The target is a DUF433 domain-containing protein from a Chloroflexota bacterium.

Target sequence: MPSGNQRPEFLTEHPHIIRLQGVHGGRPIVRGTGVSVQTIVALFKQNVSPEQIVEDYDGDLTFAQVYDALSYYYDHPGEIDQYLEENRAALEQGWQPPVSS

Starting antibody Fv, numbered sequentially along each chain: VH: QVQLKESGPGLVAPSQSLSITCTVSGFSLTSGRINWVRQPPGKGLEWLGMISSSGSTSYNSALKSRLSISKDNSKSQVFLKMNSLHTDDTARYYCARMGFAEADYWGQGTTLTVSS VL: DIQMTQSPASLSASVGETVTITCRASGNINNRLAWYQQKQGKSPQLLVYYAALLADGVPSRFSGSGSGTQYSLKINSLQPEDFGSYYCQHYYSYPLTFGGGTKLEIK

Predicted complex (target, then binder):
């Protein structure tokens, strides 16, 4: 049951992964941080290692949290891949290197 | 919900010191880092420094000798101190939780005017 | 320290046009680049992180790209709410630095 000062937490089978209403549209997040599972997966798919993710977050995420997010992904790949698909159009819009002036 | 609010003196004379307090709610200072950013009137953003969840600090290189950032986790407060103020330090001062991820949280900022 | 060179400093465009803003880092920042929007009188808001990933709630007409030392923000089909100032920022190493900013104005 949620406290009076927090949004309701909806638990998952993954001890570090929850949902909060109104946070990332209720998408899975790392508990206590607000970092979404889809973000950790997006970074991982861009070849950012779990070690580098932990280093980039400089104490705000632990190895256990990062690996639990990846574990959640492998239990729920369709869900997370659908969330990632929503950003695909931005990456495919014909970017070109700037011409120096 | 995550909120940050800056509180400072508003008007300070040159050569004196600034102290601004950032009060946070909706997260613990032991699980999130806080950055300080300022913006002079009509100009761009300038990063001032940060304090990590563990209490480690880093500062803007040009201002390092005049800056100090500290916090009190139990009061959910982060403190920015700046010595030897000049009129060039006139700016809006922000505290922000910059997560380098899909969401940031910024205070509304507090204006400091340095004038005799 | 890594410096960010942002261009152009100002840009005029019409609703419906596509614009591109660029940033160059003085050293490799390995995609640790964010883009911020700041509307007049408001705090900055994150648009893009890790060079190309959209922040929560940001419309898909915004896109970030680039690698190494060169990065771009593209805004397709400009809307009235897109006018304001834009800043890049690296977070590869401390100290963090912002680009000089781009003021996007209605033509």
């Amino acid at each position: 049951m949620p406290s009076g000062n927090q949004r309701p937490e909806f638990l998952t089978e993954h001890p570090h992964i929850i949902r909060l209403q109104g946070v990332h549209g209720g998408r899975p997040i790392v508990r206590g941080t607000g970092v979404s599972v889809q973000t950790i997966v997006a970074l991982f798919k861009q070849n950012v290692s779990p070690e580098q993710i932990v280093e980039d977050y400089d104490g705000d995420l632990t190895f256990a949290q990062v690996y639990d997010a990846l574990s959640y992904y492998y239990d729920h790949p369709g869900e997370i891949d659908q969330y990632l698909e929503e950003n695909r159009a931005a990456l495919e819009q014909g970017w070109q290197p700037p011409v120096s002036s | 919900q995550v909120q940050l609010k800056e509180s400072g003196p508003g008007l300070v004379a040159p050569s004196q010191s600034l102290s601004i307090t950032c009060t946070v709610s909706g997260f613990s200072l032991t699980s999130g880092r806080i950055n300080w950013v300022r913006q002079p009137p009509g100009k761009g953003l300038e990063w001032l420094g940060m304090i990590s969840s563990s209490g480690s600090t880093s500062y803007n290189s040009a201002l390092k000798s005049r800056l100090s950032i500290s916090k009190d986790n139990s009061k959910s407060q982060v403190f920015l101190k700046m010595n030897s103020l000049h009129t060039d330090d006139t700016a809006r001062y922000y505290c922000a939780r910059m997560g380098f991820a899909e969401a940031d949280y910024w205070g509304q900022g507090t204006t400091l005017t340095v004038s005799s | 320290d890594i410096q960010m060179t942002q261009s152009p400093a100002s840009l005029s465009a019409s609703v419906g046009e596509t614009v591109t803003i660029t940033c160059r880092a003085s050293g490799n920042i390995n995609n640790r680049l964010a883009w911020y929007q700041q509307k007049q009188g408001k705090s900055p808001q994150l648009l893009v992180y890790y060079a190309a990933l959209l922040a929560d709630g940001v419309p898909s007409r915004f896109s970030g790209s680039g690698s190494g030392t060169q990065y771009s923000l593209k805004i397709n089909s400009l809307q009235p709410e897109d006018f304001g100032s834009y800043y890049c920022q690296h977070y590869y190493s401390y100290p963090l630095t912002f680009g000089g900013g781009t003021k996007l104005e209605i033509k």

All structures and outcomes here are computational predictions, and none has been confirmed by experiment.

## Round 1: light-chain 32

What is the verdict on light-chain R32H?

Prediction: Detrimental. The replacement trades a long, positive side chain in CDR-L1 for a shorter, mostly neutral ring. Neither version can be placed reliably on the target, so contacts cannot explain the result. The starting design remains the parent sequence.

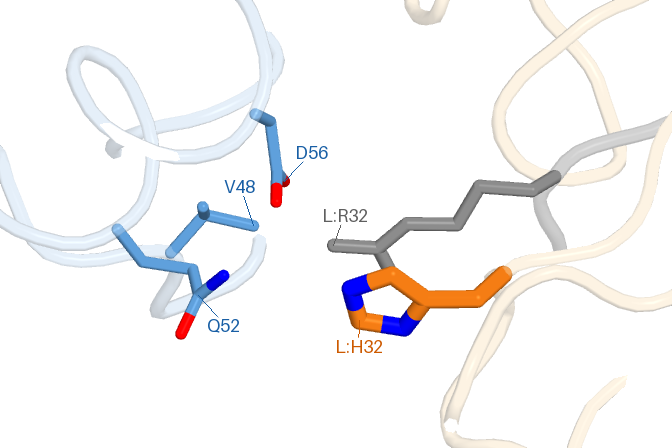
Light-chain R32H near target V48, Q52 and D56, with the old side chain gray, the new one orange and target residues blue. Throughout, dashed lines are the polar contacts of just the one model drawn; the discussion ignores those that don't recur across predictions.

## Round 2: heavy-chain 26

Does heavy-chain G26I disrupt association with the target?

Prediction: No, association is strongly promoted. The previously uncertain complex now has a defined pose, with I26 in CDR-H1 resting against target R7. Isoleucine offers nonpolar surface that glycine lacks and restricts the backbone, and either effect could help. G26I joins the parent sequence.

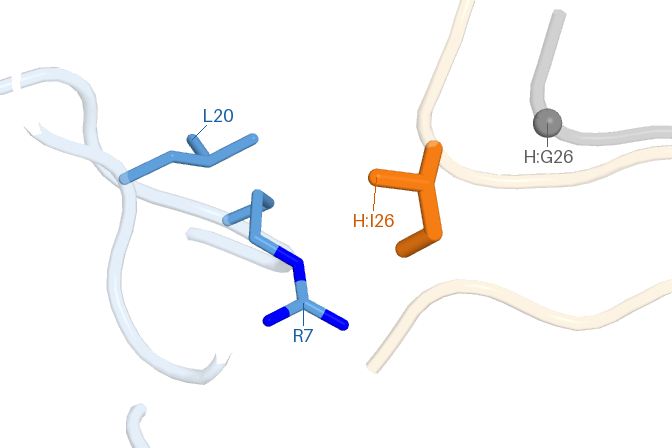
Heavy-chain G26I with target R7 and L20.

## Round 3: heavy-chain 100, light-chain 94

Would a variant with heavy-chain F100M and light-chain Y94F be preferred over the parent sequence?

Prediction: No, they bind about equally well. In CDR-H3, M100 keeps the backbone hydrogen bond that F100 makes to target Y57 and adds packing against target D56 and Y57. In CDR-L3, Y94 only grazes target D58, and F94 makes no lasting contact. Both replacements may be harmless, or they may cancel. Neither is kept.

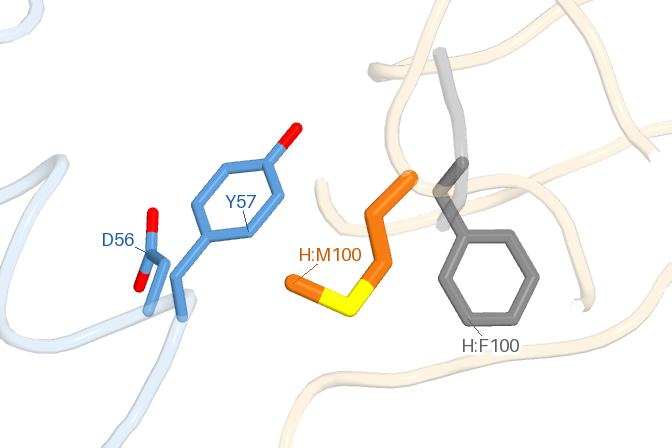
Heavy-chain F100M with target D56 and Y57.

## Round 4: heavy-chain 31, light-chain 53

Are heavy-chain S31R and light-chain L53W bad news for binding?

Prediction: Yes, binding suffers badly. S31 in CDR-H1 lies at the edge of target G32, T33 and D60, while L53 in CDR-L2 brushes target A42, L43 and Q46. With both enlarged, the pose becomes unreliable. Crowding is plausible, but neither replacement can be singled out, and both are dropped.

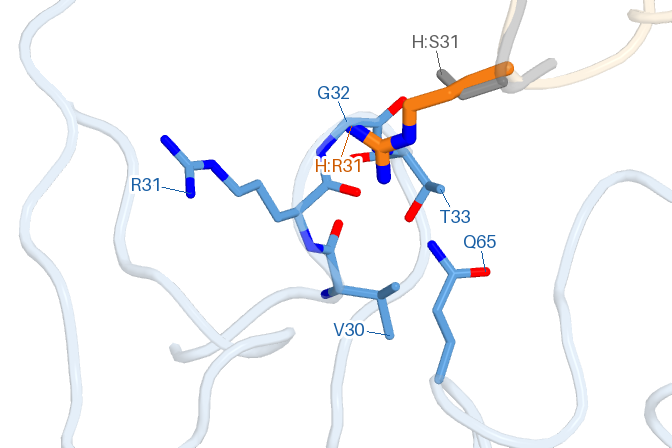
Heavy-chain S31R laid onto the parent's pose, near target V30, R31, G32, T33 and Q65.

## Round 5: heavy-chain 103

Would heavy-chain A103P bind better or worse than the parent sequence?

Prediction: Better. A103 in CDR-H3 only skims target H24, whereas P103 sits against both H24 and G34. The proline ring adds surface and may stiffen the loop, apparently outweighing a lost hydrogen bond between heavy-chain E102 and target S36. A103P is carried forward.

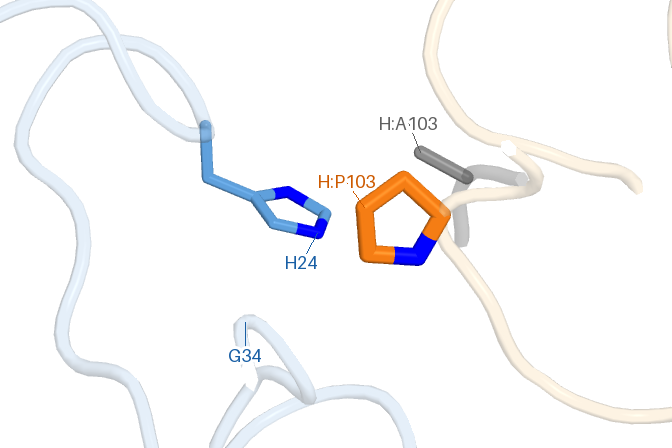
Heavy-chain A103P with target H24 and G34.

## Round 6: heavy-chain 28

What is the verdict on heavy-chain S28F?

Prediction: Beneficial. S28 in CDR-H1 has only glancing contact with target M1 and S3. The pose shifts, and F28 lies across target L20, V23, T33 and G34, a largely nonpolar patch that should suit an aromatic ring.

Its neighbors adjust too. Heavy-chain F27 moves from target T33 and G34 to R7 and V23, heavy-chain L29 meets target T33, and heavy-chain S31 loses its hydrogen bond to the target G32 backbone. S28F is kept.

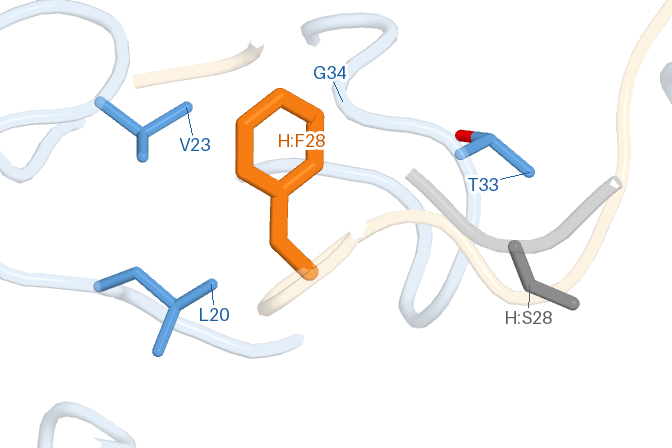
Heavy-chain S28F with target L20, V23, T33 and G34, the old binder laid onto the new pose.

## Round 7: light-chain 50 and 53

Do light-chain Y50F and L53P disrupt association?

Prediction: Yes, association is weakened. In CDR-L2, F50 preserves the contacts of Y50 with target L43, Q46 and V48. L53 by now nestles against target A42, L43 and Q46, but P53 only grazes Q46. The pose shifts, and heavy-chain F27 leaves target V23. Losing the leucine's reach is a likely cause, though the missing tyrosine hydroxyl could also matter. The parent sequence stands.

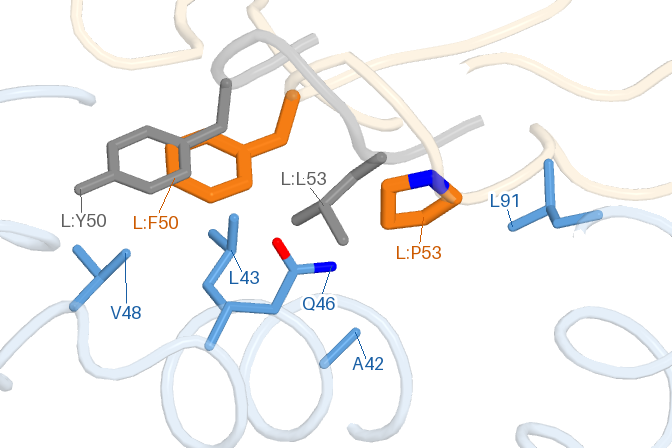
Light-chain Y50F and L53P with target A42, L43, Q46, V48 and L91.

## Round 8: heavy-chain 28, light-chain 50

Would a variant with heavy-chain F28Y and light-chain Y50A be preferred?

Prediction: No, the parent sequence binds far better. Y28 covers the same target patch as F28. A50, however, loses target V48 and scarcely reaches L43 and Q46, and heavy-chain R33 stops packing against target D58. The contacts point toward the missing ring at light-chain 50, although a cost from the added hydroxyl at heavy-chain 28 cannot be excluded. Neither is kept.

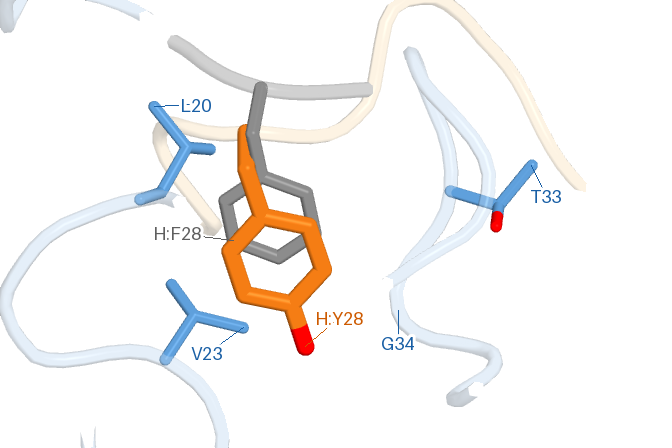
Heavy-chain F28Y with target L20, V23, T33 and G34.

## Round 9: heavy-chain 27 and 33

Are heavy-chain F27L and R33H bad news for binding?

Prediction: No, binding improves. In CDR-H1, L27 gives up the contacts of F27 with target R7 and V23. R33 forms a salt bridge with target D60 and a hydrogen bond to the Y57 backbone. H33 instead hydrogen-bonds to target D58 and D60, still lying against both and keeping the backbone bond to D60.

Heavy-chain E102 gains packing with target V35 and hydrogen bonds to S36. Meanwhile heavy-chain F28 leaves target T33 and G34, and light-chain Y94 loses a hydrogen bond to target D58. Compact histidine may fit this acidic loop better, but its effect is not isolated. Both replacements are carried forward.

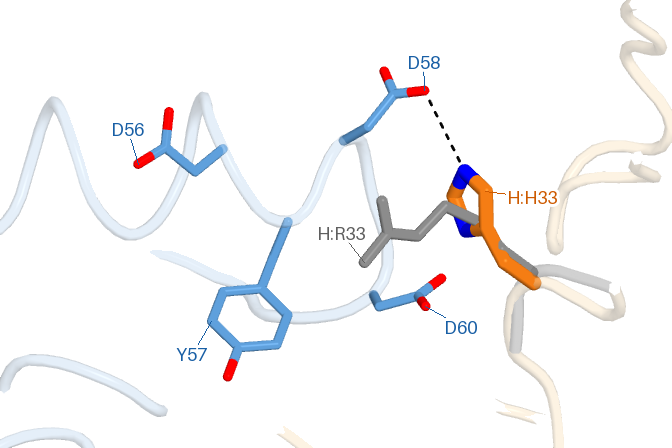
Heavy-chain R33H with target D56, Y57, D58 and D60.

## Round 10: light-chain 49

Would light-chain Y49R bind better or worse than the parent sequence?

Prediction: Much worse. Although it is a framework residue, Y49 leans on T39 and L43 of a target helix. With arginine, no dependable pose remains. A flexible, charged side chain probably cannot substitute for the flat ring on this uncharged surface. Y49 stays.

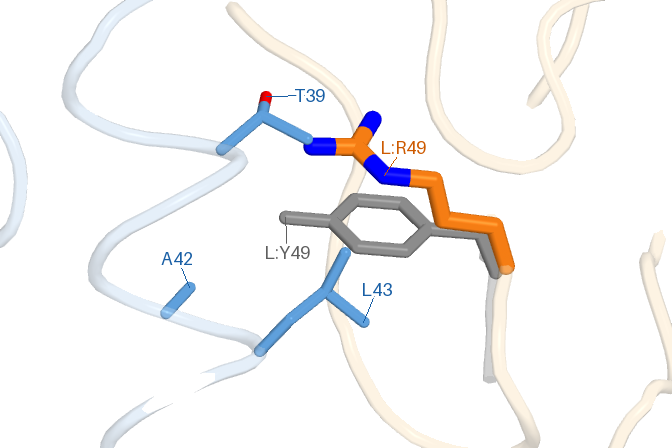
Light-chain Y49R laid onto the parent's pose, near target T39, A42 and L43.

## Round 11: heavy-chain 97

What is the verdict on heavy-chain R97I?

Prediction: Neutral. Neither side chain at the base of CDR-H3 makes sustained contact with the target, which may explain why removing a charge matters little. Heavy-chain H33 loses its packing against target D60 without evident cost. The parent sequence is unchanged.

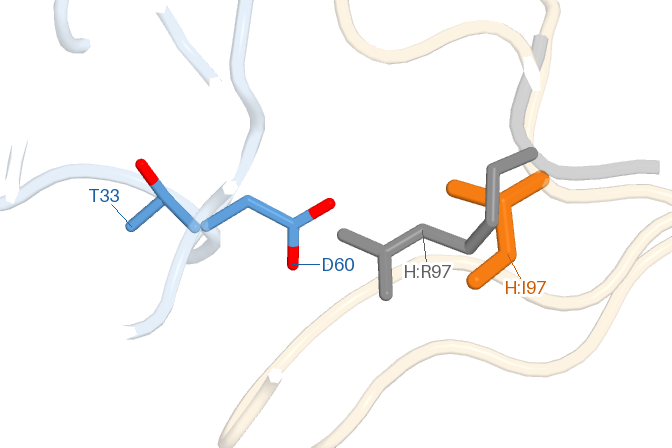
Heavy-chain R97I with target T33 and D60.

## Round 12: heavy-chain 28

Does heavy-chain F28I disrupt association?

Prediction: Yes, association is weakened. F28 rests on target L20 and V23, while I28 only brushes L20, G32 and T33. Heavy-chain P103 gains contact with target G34 and V35, but heavy-chain E102 loses its hold on V35 and S36. Being nonpolar seems insufficient here without the ring's reach. F28 stays.

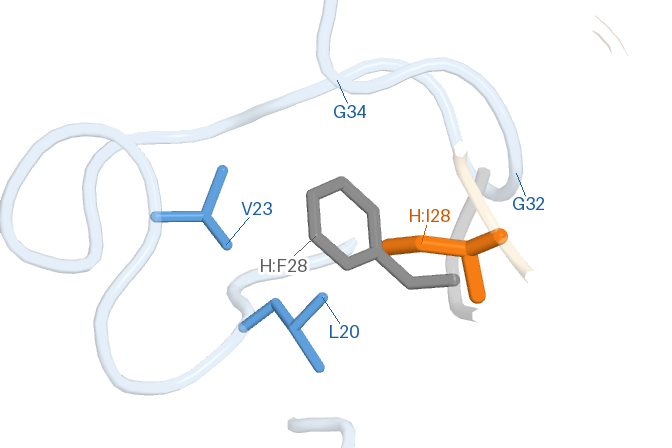
Heavy-chain F28I with target L20, V23, G32 and G34.

## Round 13: heavy-chain 53

Would the heavy-chain S53H variant be preferred?

Prediction: No, the parent sequence binds better. S53 in CDR-H2 skims target G59 and D60. H53 presses against G59, and heavy-chain P103 gains target G34. However, heavy-chain F28 loses target V23, and heavy-chain E102 loses its hydrogen bonds to target S36. The added bulk may nudge the other loops out of place. S53 stays.

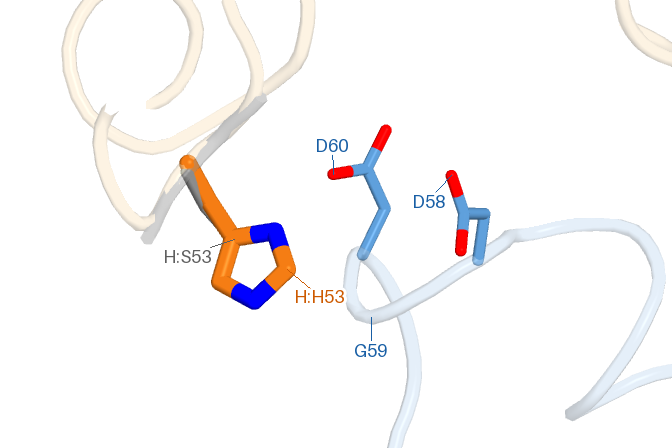
Heavy-chain S53H with target D58, G59 and D60.

## Round 14: heavy-chain 30 and 101

Are heavy-chain T30L and A101T bad news for binding?

Prediction: Yes, binding suffers. T30 in CDR-H1 forms a backbone-to-backbone hydrogen bond with target G32, whereas L30 has no stable contact. In CDR-H3, A101 lightly touches target T39 and Y57, and T101 only Y57.

The pose shifts, bringing heavy-chain F28 onto target G32, T33 and G34. Heavy-chain L29 loses target T33, and heavy-chain E102 loses target V35 and the S36 backbone. Either replacement could drive this rearrangement, and both are dropped.

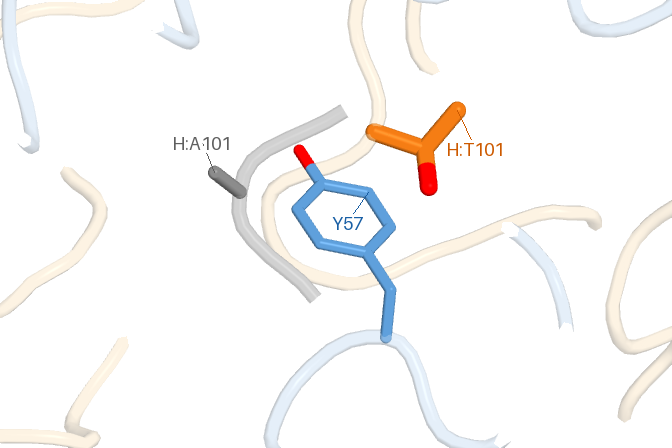
Heavy-chain A101T with target Y57, the old binder laid onto the new pose.

## Round 15: light-chain 32

Would light-chain R32K bind better or worse than the parent sequence?

Prediction: Worse. K32 keeps the salt bridge that R32 makes with target D56 and even adds packing, so the contacts do not explain the decline. Since histidine also fares worse, arginine's broad, charged tip may matter. R32 stays.

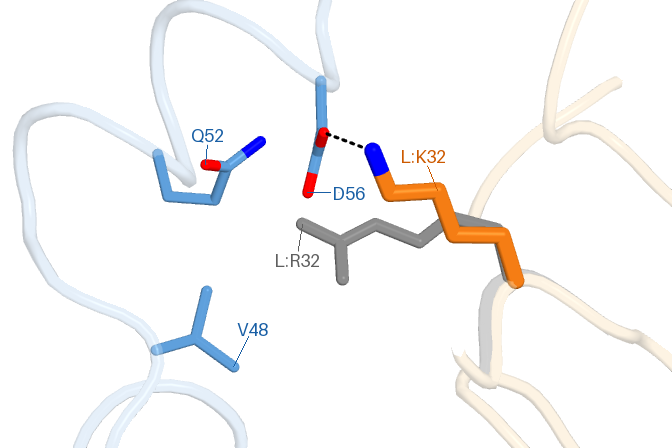
Light-chain R32K with target V48, Q52 and D56.

## What the target wants

The best design comes from round 9 and carries heavy-chain G26I, F27L, S28F, R33H and A103P. It has a confidently modelled interface and is predicted to bind far better than the start.

Final sequence: VH: QVQLKESGPGLVAPSQSLSITCTVSILFLTSGHINWVRQPPGKGLEWLGMISSSGSTSYNSALKSRLSISKDNSKSQVFLKMNSLHTDDTARYYCARMGFAEPDYWGQGTTLTVSS VL: DIQMTQSPASLSASVGETVTITCRASGNINNRLAWYQQKQGKSPQLLVYYAALLADGVPSRFSGSGSGTQYSLKINSLQPEDFGSYYCQHYYSYPLTFGGGTKLEIK

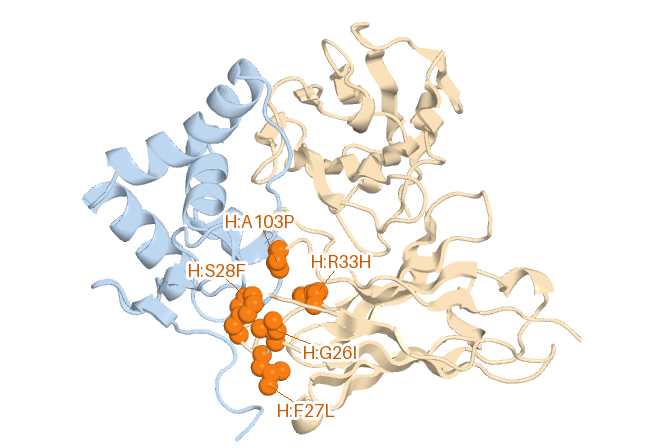
The final complex, with the target pale blue, the binder pale orange and side chains that differ from the start as orange spheres.

On the heavy chain, the predictions favor an aromatic ring at 28 over target L20 and V23, with L29 against target T33 and the T30 backbone bonded to target G32. The target's acidic D58 and D60 suit a hydrogen-bonding residue at 33, here histidine, introduced alongside L27. F100 covers target D56 and Y57, while E102, never replaced, hydrogen-bonds to target H24, S36, T39 and Y57. I26 and P103 are favored too, although neither is a main contact in the final pose.

On the light chain, the predictions favor rings at 49 and 50 and leucine at 53, covering the target surface from T39 to V48. Charges pair up nearby: light-chain R32 with target D56, and light-chain D56 with target R27.

They argue against arginine at light-chain 49, histidine or lysine at light-chain 32, isoleucine at heavy-chain 28 and histidine at heavy-chain 53. Shrinking light-chain 50 or 53, or enlarging light-chain 53 or heavy-chain 30, 31 or 101, also looks unfavorable, though that evidence comes only from paired replacements.